An arginine, the middle one of three in a row, marks the site on this target, a CdiI immunity protein domain-containing protein from Calidithermus. Its basic loop shares the site with acidic residues and a hydrophobic patch formed by helices.

The target sequence is MDKTEFPLFHSFVTTWFSEGMDFSELDSVADEMAHSVRQQTKKDFLREVELMLEARDWKTVGEFVKEHGRRRLSPERLEQMLLTIKKHLEIGIRNHENIFGLD

The starting antibody Fv is VH: EVQLVESGGGLVKPGGSLKLSCAASGFTISEKDMSWVRQSPEKRLEWVAEVYGDSDDTYYPDTLTGRFTISRDNAKNTLYLEMTSLRSEDTAMYYCASIQFLTSYWGQGTLVTVSA VL: DIVMTQSPSSLAVSVGEKVTMSCRSSQSLTADLFGISFLAWFQQKPGQSPKMLIYWASRRASGVPDRFTGSGSGTDFTLTISSVQAEDLAVYYCKQSAKGTTFGGGTKLEIK

Structure prediction before any mutation:
């Protein structure tokens, strides 16, 4: 898994996880993140998340998160995290479309 | 209800050792990033150790000489700080903390006094 | 290590006055692709442990009154209290978490 293929996930893991990431806060953090980024960034990050969810290679994703985010997450936690991020990116994309139209 | 309760502070001579404990309740300690933060008599806050949630990875500020060791016992839901080769400059209130994005939890602290 | 510098070290104001205090970092605290600064503000009232006021430079933590406003990005950050109340007597600390964790030296706010 190469950080040049997953630049937004790499950035998420290296920065947000340095803040003392707590899974009970994940839903609120993902919501705030989705409100903080441009529409194209939301779409690009959603694509990265969907690729990881489709592949389900939790060993590779887990090693990436351990190396860059210094967390040893179970496959269940990795999937939970990605599904939560996906949910909020989809909400953010839809809200932007409702306000400004499809793009 | 989240609670953090520190213990093990006290008076110690220079060169001595102490092991601080922090009993946690209301959450699972292995799921949270946990820290020790000390406050000097001059009220300066200094992060001194961290252990990340869901891993055993530990981190210390570059300025420490490696005299402090953070650890946790997940079965007892307890965080520890082992301090060795103590000096007068280590005199402080030691807080156990979980500092998150949206919230922070701190204990009341345990006082460590290093004096001849 | 990232050095955090706060100013002023102390100030005294009357209830109702506006207060501004600053925090400067030796390196940028901005996340690359998301534009978020990993700077938090904490309040410590006498005899209490610190409480988070502001995260990501400008977001208020839950239950924090609207009179507290965080601003800035990169290396220069400001905490503003628009109308100081008696209960705002405290030491205010900034904290960076972009690379490890470092606290500023604090700003003591006294109520005249």

All structures and binding effects here are computed estimates, which only experiments could confirm. Numbering runs sequentially along each chain. Binder residues are marked heavy or light, and unmarked residues belong to the target.

What happens when heavy Tyr52 is changed to Phe? Predicted affinity is about the same, and the starting design stays. Either ring rests against target Arg70 and Arg71, so the hydroxyl at this CDR-H2 position seems dispensable here.

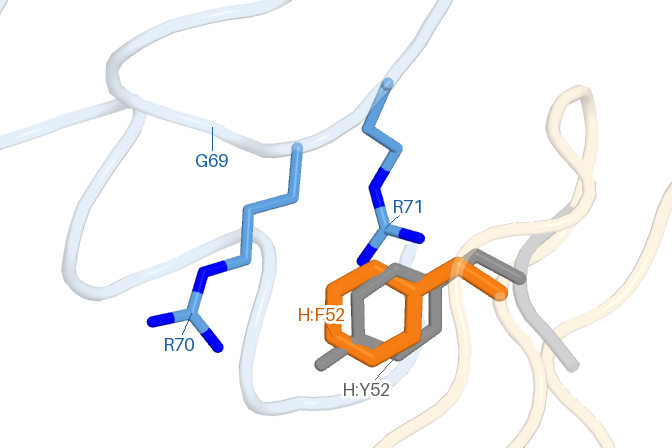
Heavy Tyr52 to Phe beside Arg70 and Arg71, with the old side chain gray, the new one orange and target residues blue. Here and below, any dashes link polar atoms that lie close in one sampled model; the text follows the consensus of the predictions, so the two can differ.

How does heavy Asp54 to Gly fare? It ranks far worse and is dropped. The aspartate, in CDR-H2, touches Leu73 and forms a salt bridge with Arg77. The mutant has no reliable modelled pose, but glycine plausibly leaves that surface uncovered and loosens the loop.

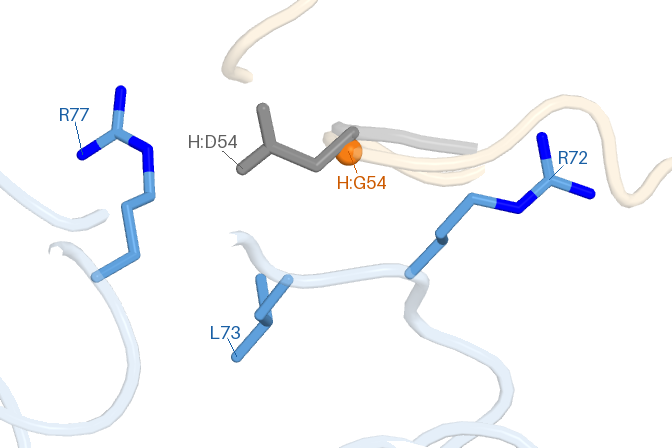
Heavy Asp54 to Gly, laid onto the earlier pose, near Arg72, Leu73 and Arg77.

What about heavy Glu31 to Tyr, heavy Asp54 to Asn and light Ala31 to Lys together? Predicted affinity is lower, so none is kept. Two acids near Arg77 disappear, and a long cation replaces an alanine that grazes Thr15. Without a trustworthy pose, the cause stays open.

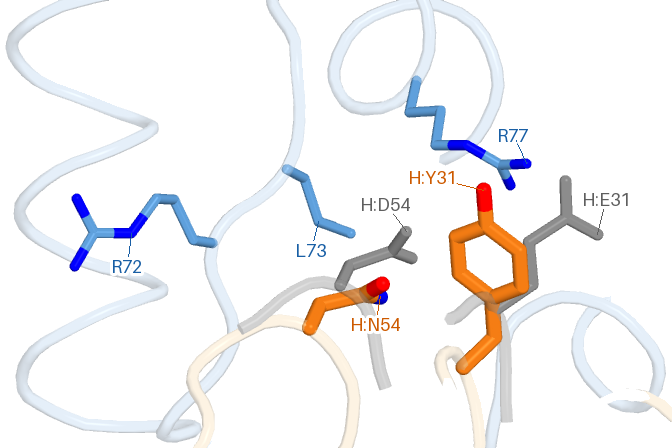
Heavy Asp54 to Asn and heavy Glu31 to Tyr near Leu73 and Arg77.

What does heavy Asp54 to Phe do? It ranks better and becomes the running best. The Arg77 salt bridge goes, but the ring keeps Leu73 and reaches Met21 and Phe23, while its backbone hydrogen bonds to that of Arg72. Covering this hydrophobic surface apparently outweighs the lost charge pair.

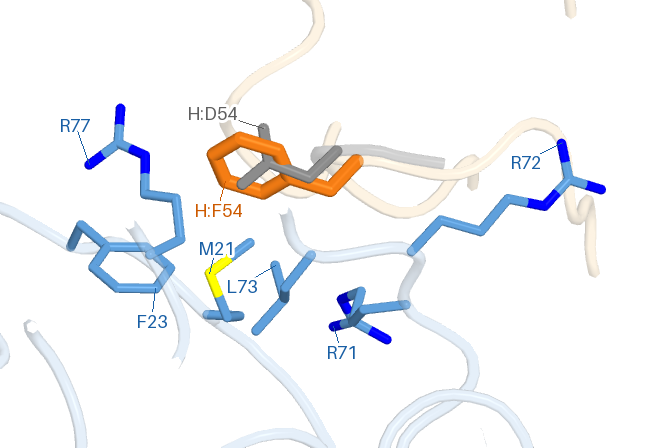
Heavy Asp54 to Phe among Met21, Phe23, Leu73 and Arg77.

How do heavy Asp57 to Glu, heavy Gln100 to Ser and light Gly35 to Val combine? The mutant is expected to be a stronger binder, and all three carry forward. The longer acid lies against Arg70, and the valine brushes Ser36. In CDR-H3, serine hydrogen bonds to Glu25, where glutamine leaned on Asp22 and Glu25. Heavy Tyr52 also gains hydrogen bonds to Glu19 and Arg70. No single mutation can take the credit.

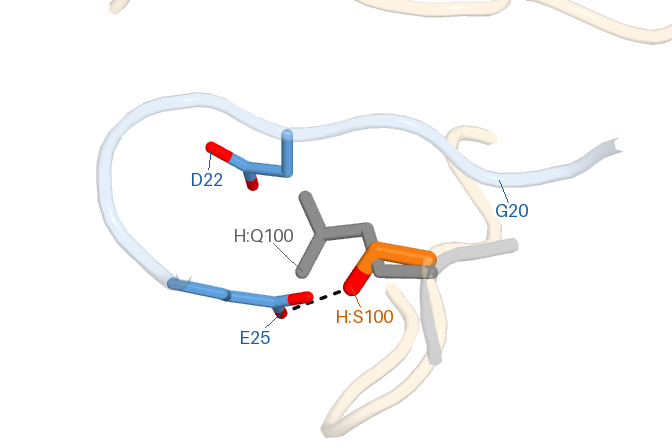
Heavy Gln100 to Ser beside Gly20, Asp22 and Glu25.

What follows from heavy Tyr52 to His, heavy Phe54 to Val and light Ser97 to Glu? Predicted affinity is far lower, and the running best stands. No dependable pose emerges. The smaller heavy side chains may cover less of Arg70, Arg71 and Leu73, and the new CDR-L3 acid may repel Glu19.

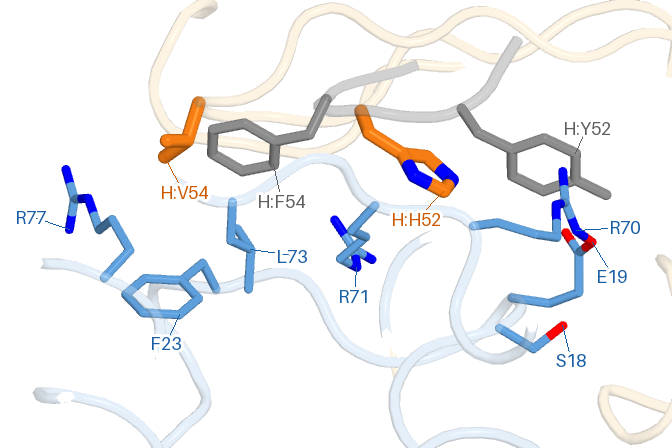
Heavy Tyr52 to His and heavy Phe54 to Val near Glu19, Arg70, Arg71 and Leu73.

Where do heavy Tyr52 to Asp, heavy Ser100 to His and light Leu33 to Ala lead? This mutant is far inferior by the score and is discarded. It cannot be placed with confidence. It gives up a ring against the arginines, a hydroxyl bonded to Glu25 and a leucine against Leu8 and Ser11, and any of these could matter.

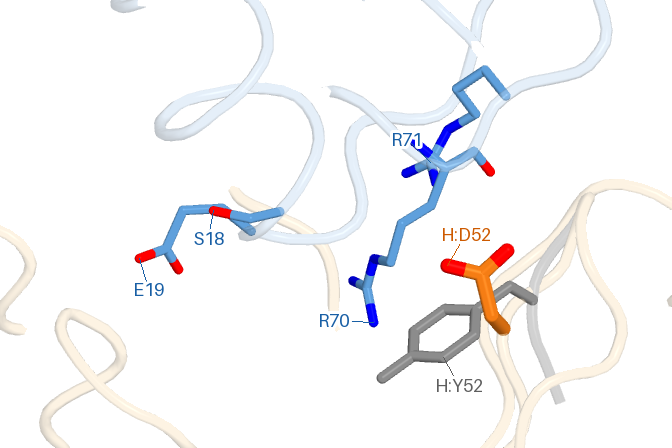
Heavy Tyr52 to Asp near Glu19, Arg70 and Arg71.

What if heavy Glu57 goes back to Asp? The ranking hardly moves, and glutamate stays. The shorter acid only grazes Arg70, which suggests that this contact is not the main source of the earlier three-mutation gain.

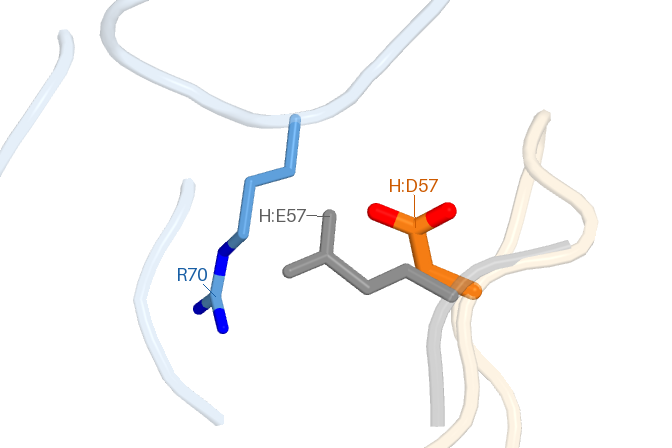
Heavy Glu57 to Asp beside Arg70.

How does a mutant with heavy Glu31 to Trp, heavy Lys32 to His and heavy Ser100 to Leu compare? It ranks far worse and is set aside. In the running best, these positions supply salt bridges to Arg77 and Asp22 and a hydrogen bond to Glu25. Losing those polar matches is a plausible cause, though the new pose is uncertain.

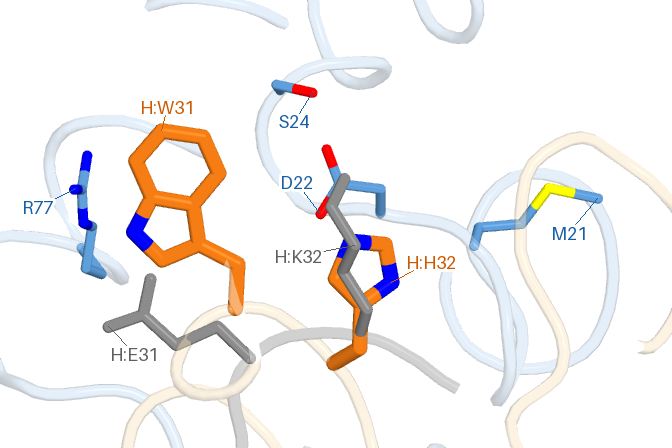
Heavy Glu31 to Trp and heavy Lys32 to His near Asp22 and Arg77.

What is the effect of heavy Phe101 to Trp? Predicted affinity is essentially unchanged, so phenylalanine remains. Both rings meet Trp16, and the indole adds contact with Val29 and a hydrogen bond to the Glu19 backbone, while a backbone bond to Gly20 is lost. There seems to be room for a larger ring, but no net reward.

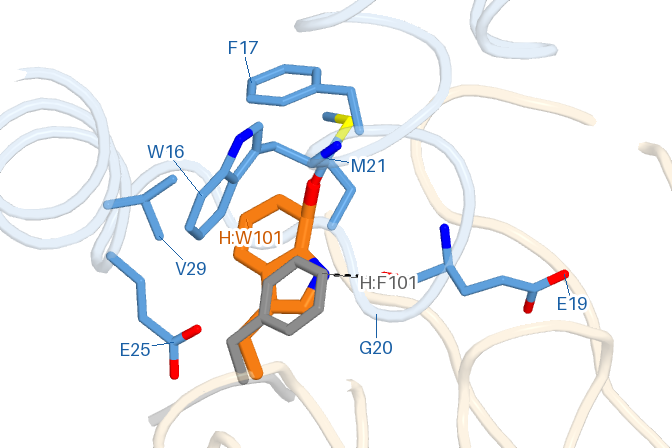
Heavy Phe101 to Trp among Trp16, Glu19, Gly20 and Val29.

And heavy Leu102 to Lys? Predicted affinity is higher, making this the running best. Leucine sits against Glu25 and bonds to it through the backbone, whereas lysine hydrogen bonds to Ser28 and forms a salt bridge with Glu32. A long cation probably suits this acidic helix face. Heavy Asp33 also gains a backbone hydrogen bond with Met21.

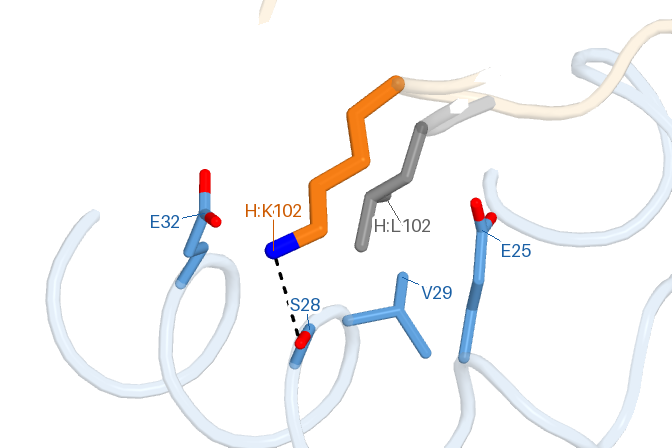
Heavy Leu102 to Lys beside Glu25, Ser28 and Glu32.

How does light Phe38 to Val turn out? It ranks about level and is not adopted. Valine keeps the Glu19 contact but loses Thr15, which light Ala31 picks up, perhaps compensating within CDR-L1.

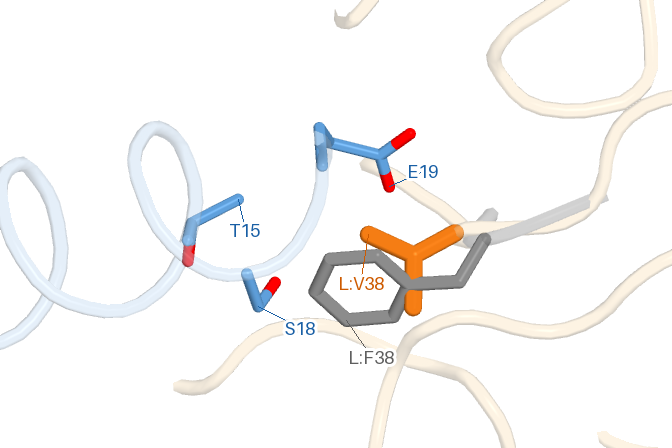
Light Phe38 to Val near Thr15, Ser18 and Glu19.

What comes of heavy Phe54 to Asp, heavy Lys102 to Leu and light Phe34 to Tyr? A much weaker binder is expected, and the set is rejected. Two earlier gains are undone, removing the ring from Met21 and Phe23 and the lysine from Glu32. The tyrosine also leaves Leu8, Phe12 and Phe45 for Thr15, Trp16 and Ser36, though its share of the loss is unknown.

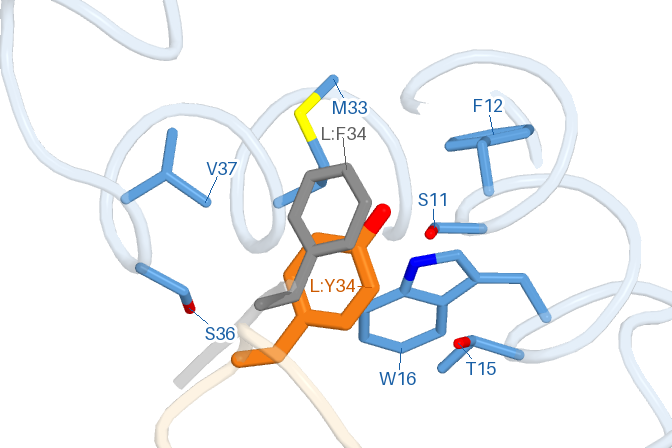
Light Phe34 to Tyr among Phe12, Trp16, Met33 and Val37.

What do heavy Asp33 to Asn, heavy Phe54 to Asp and heavy Glu57 to Asp produce? The result ranks far worse, leaving the running best in place. Neutral asparagine loses the salt bridge to Arg71, which pairs with heavy Asp54 instead, and heavy Asp57 turns to Arg72. These new charge pairs apparently cannot replace the original ones and the ring on Met21 and Phe23.

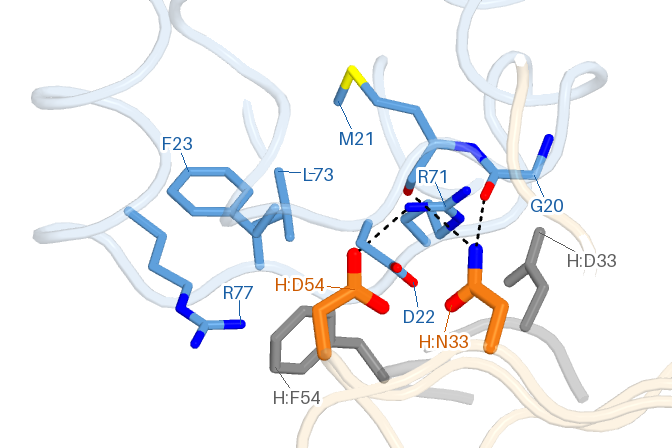
Heavy Phe54 to Asp and heavy Asp33 to Asn near Met21, Phe23 and Arg71.

How about light Phe34 to Tyr, light Ser37 to Tyr and light Ser97 to Leu? Predicted affinity is much lower, and none carries forward. Light Tyr34 again loses Leu8, Phe12 and Phe45, possibly because a hydroxyl is costly to bury there. The leucine forfeits a hydrogen bond to Glu19, and light Tyr37 finds no lasting partner. Their effects cannot be separated.

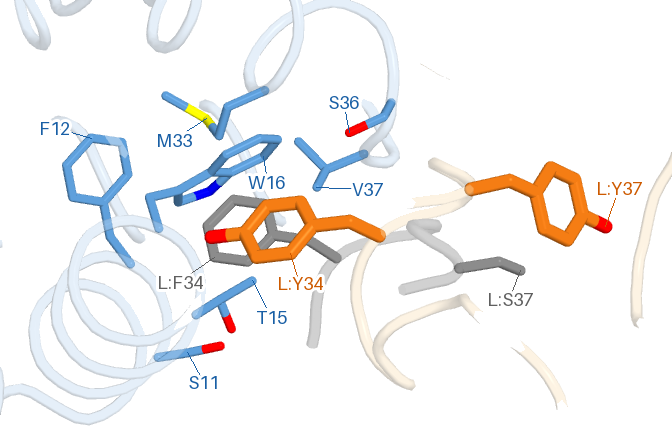
Light Phe34 to Tyr and light Ser37 to Tyr with Phe12, Trp16, Met33 and Val37.

What results from heavy Asp33 to Asn, heavy Phe54 to Asp and heavy Phe101 to His? By the score it is far inferior, and it is dropped. The Arg71 salt bridge again moves to heavy Asp54, which misses Met21 and Phe23. Histidine keeps Glu25 and Val29 but loses Glu19, Ser28 and Glu32. The first two mutations also appear in an earlier poor mutant, so histidine need not be responsible.

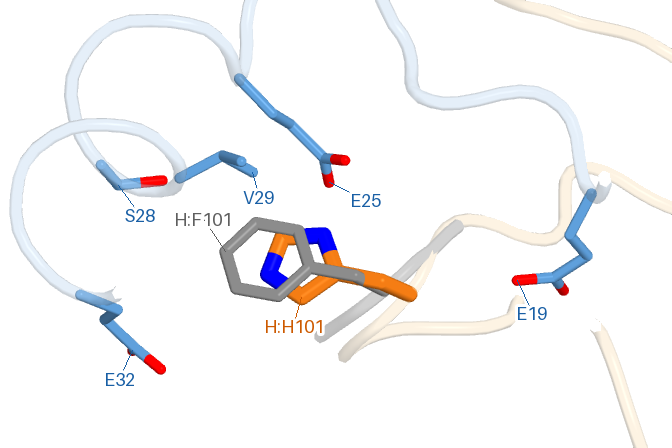
Heavy Phe101 to His near Glu19, Glu25, Val29 and Glu32.

Where does heavy Lys102 to Gln stand? It ranks worse, so lysine is retained. Glutamine still hydrogen bonds to Ser28, but it lacks the Glu32 salt bridge and settles against Glu25 as leucine does. Both comparisons point to the positive charge as the useful feature.

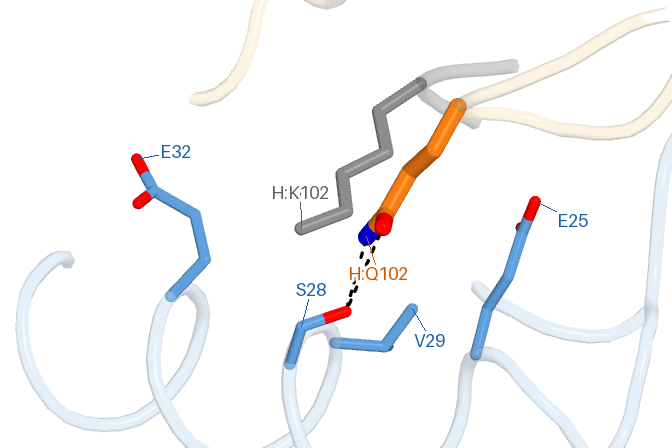
Heavy Lys102 to Gln beside Glu25, Ser28 and Glu32.

What happens with heavy Ser55 to Asn, heavy Ser100 to Tyr and light Ala31 to Tyr? The mutant is expected to be a far weaker binder and is not kept. Heavy Asn55 and light Tyr31 add hydrogen bonds to Arg72 and Ser11, respectively. Heavy Tyr100, however, trades the Glu25 bond for contact with Gly20 and Asp22, while heavy Asp33 loses its packing against Gly20 and Met21. The bulky ring may crowd that loop, although it is not tested alone.

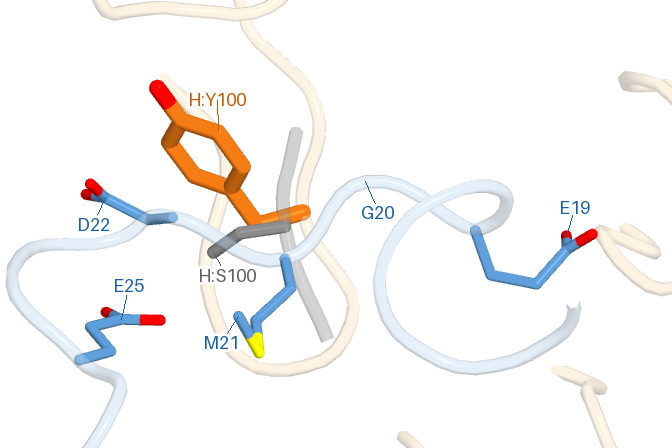
Heavy Ser100 to Tyr near Gly20, Met21, Asp22 and Glu25.

The overall best combines heavy Asp54 to Phe, heavy Asp57 to Glu, heavy Gln100 to Ser, heavy Leu102 to Lys and light Gly35 to Val. It ranks far better than the start, and its interface is predicted with confidence.

Its sequence is VH: EVQLVESGGGLVKPGGSLKLSCAASGFTISEKDMSWVRQSPEKRLEWVAEVYGFSDETYYPDTLTGRFTISRDNAKNTLYLEMTSLRSEDTAMYYCASISFKTSYWGQGTLVTVSA VL: DIVMTQSPSSLAVSVGEKVTMSCRSSQSLTADLFVISFLAWFQQKPGQSPKMLIYWASRRASGVPDRFTGSGSGTDFTLTISSVQAEDLAVYYCKQSAKGTTFGGGTKLEIK

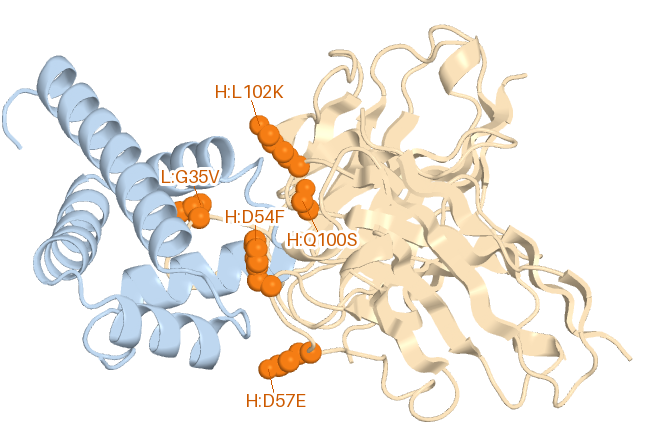
The final complex, with the target pale blue, the binder pale orange and side chains that differ from the start as orange spheres.

The predictions favor aromatic rings on the hydrophobic patches, with matched charges around them. The clearest evidence supports phenylalanine at heavy 54, covering Met21, Phe23 and Leu73, and lysine at heavy 102, reaching Glu32. Combined mutants suggest, less firmly, keeping light Phe34 among Leu8, Phe12 and Phe45, heavy Asp33 against Arg71, heavy Lys32 against Asp22, and small hydrogen-bonding serines at heavy 100 and light 97, facing Glu25 and Glu19.

There is latitude for phenylalanine at heavy 52, aspartate at heavy 57, tryptophan at heavy 101 and valine at light 38. The predictions argue against glycine at heavy 54 and a neutral replacement for heavy Lys102, and more tentatively against bulk at heavy 100 or a hydroxyl on the ring at light 34.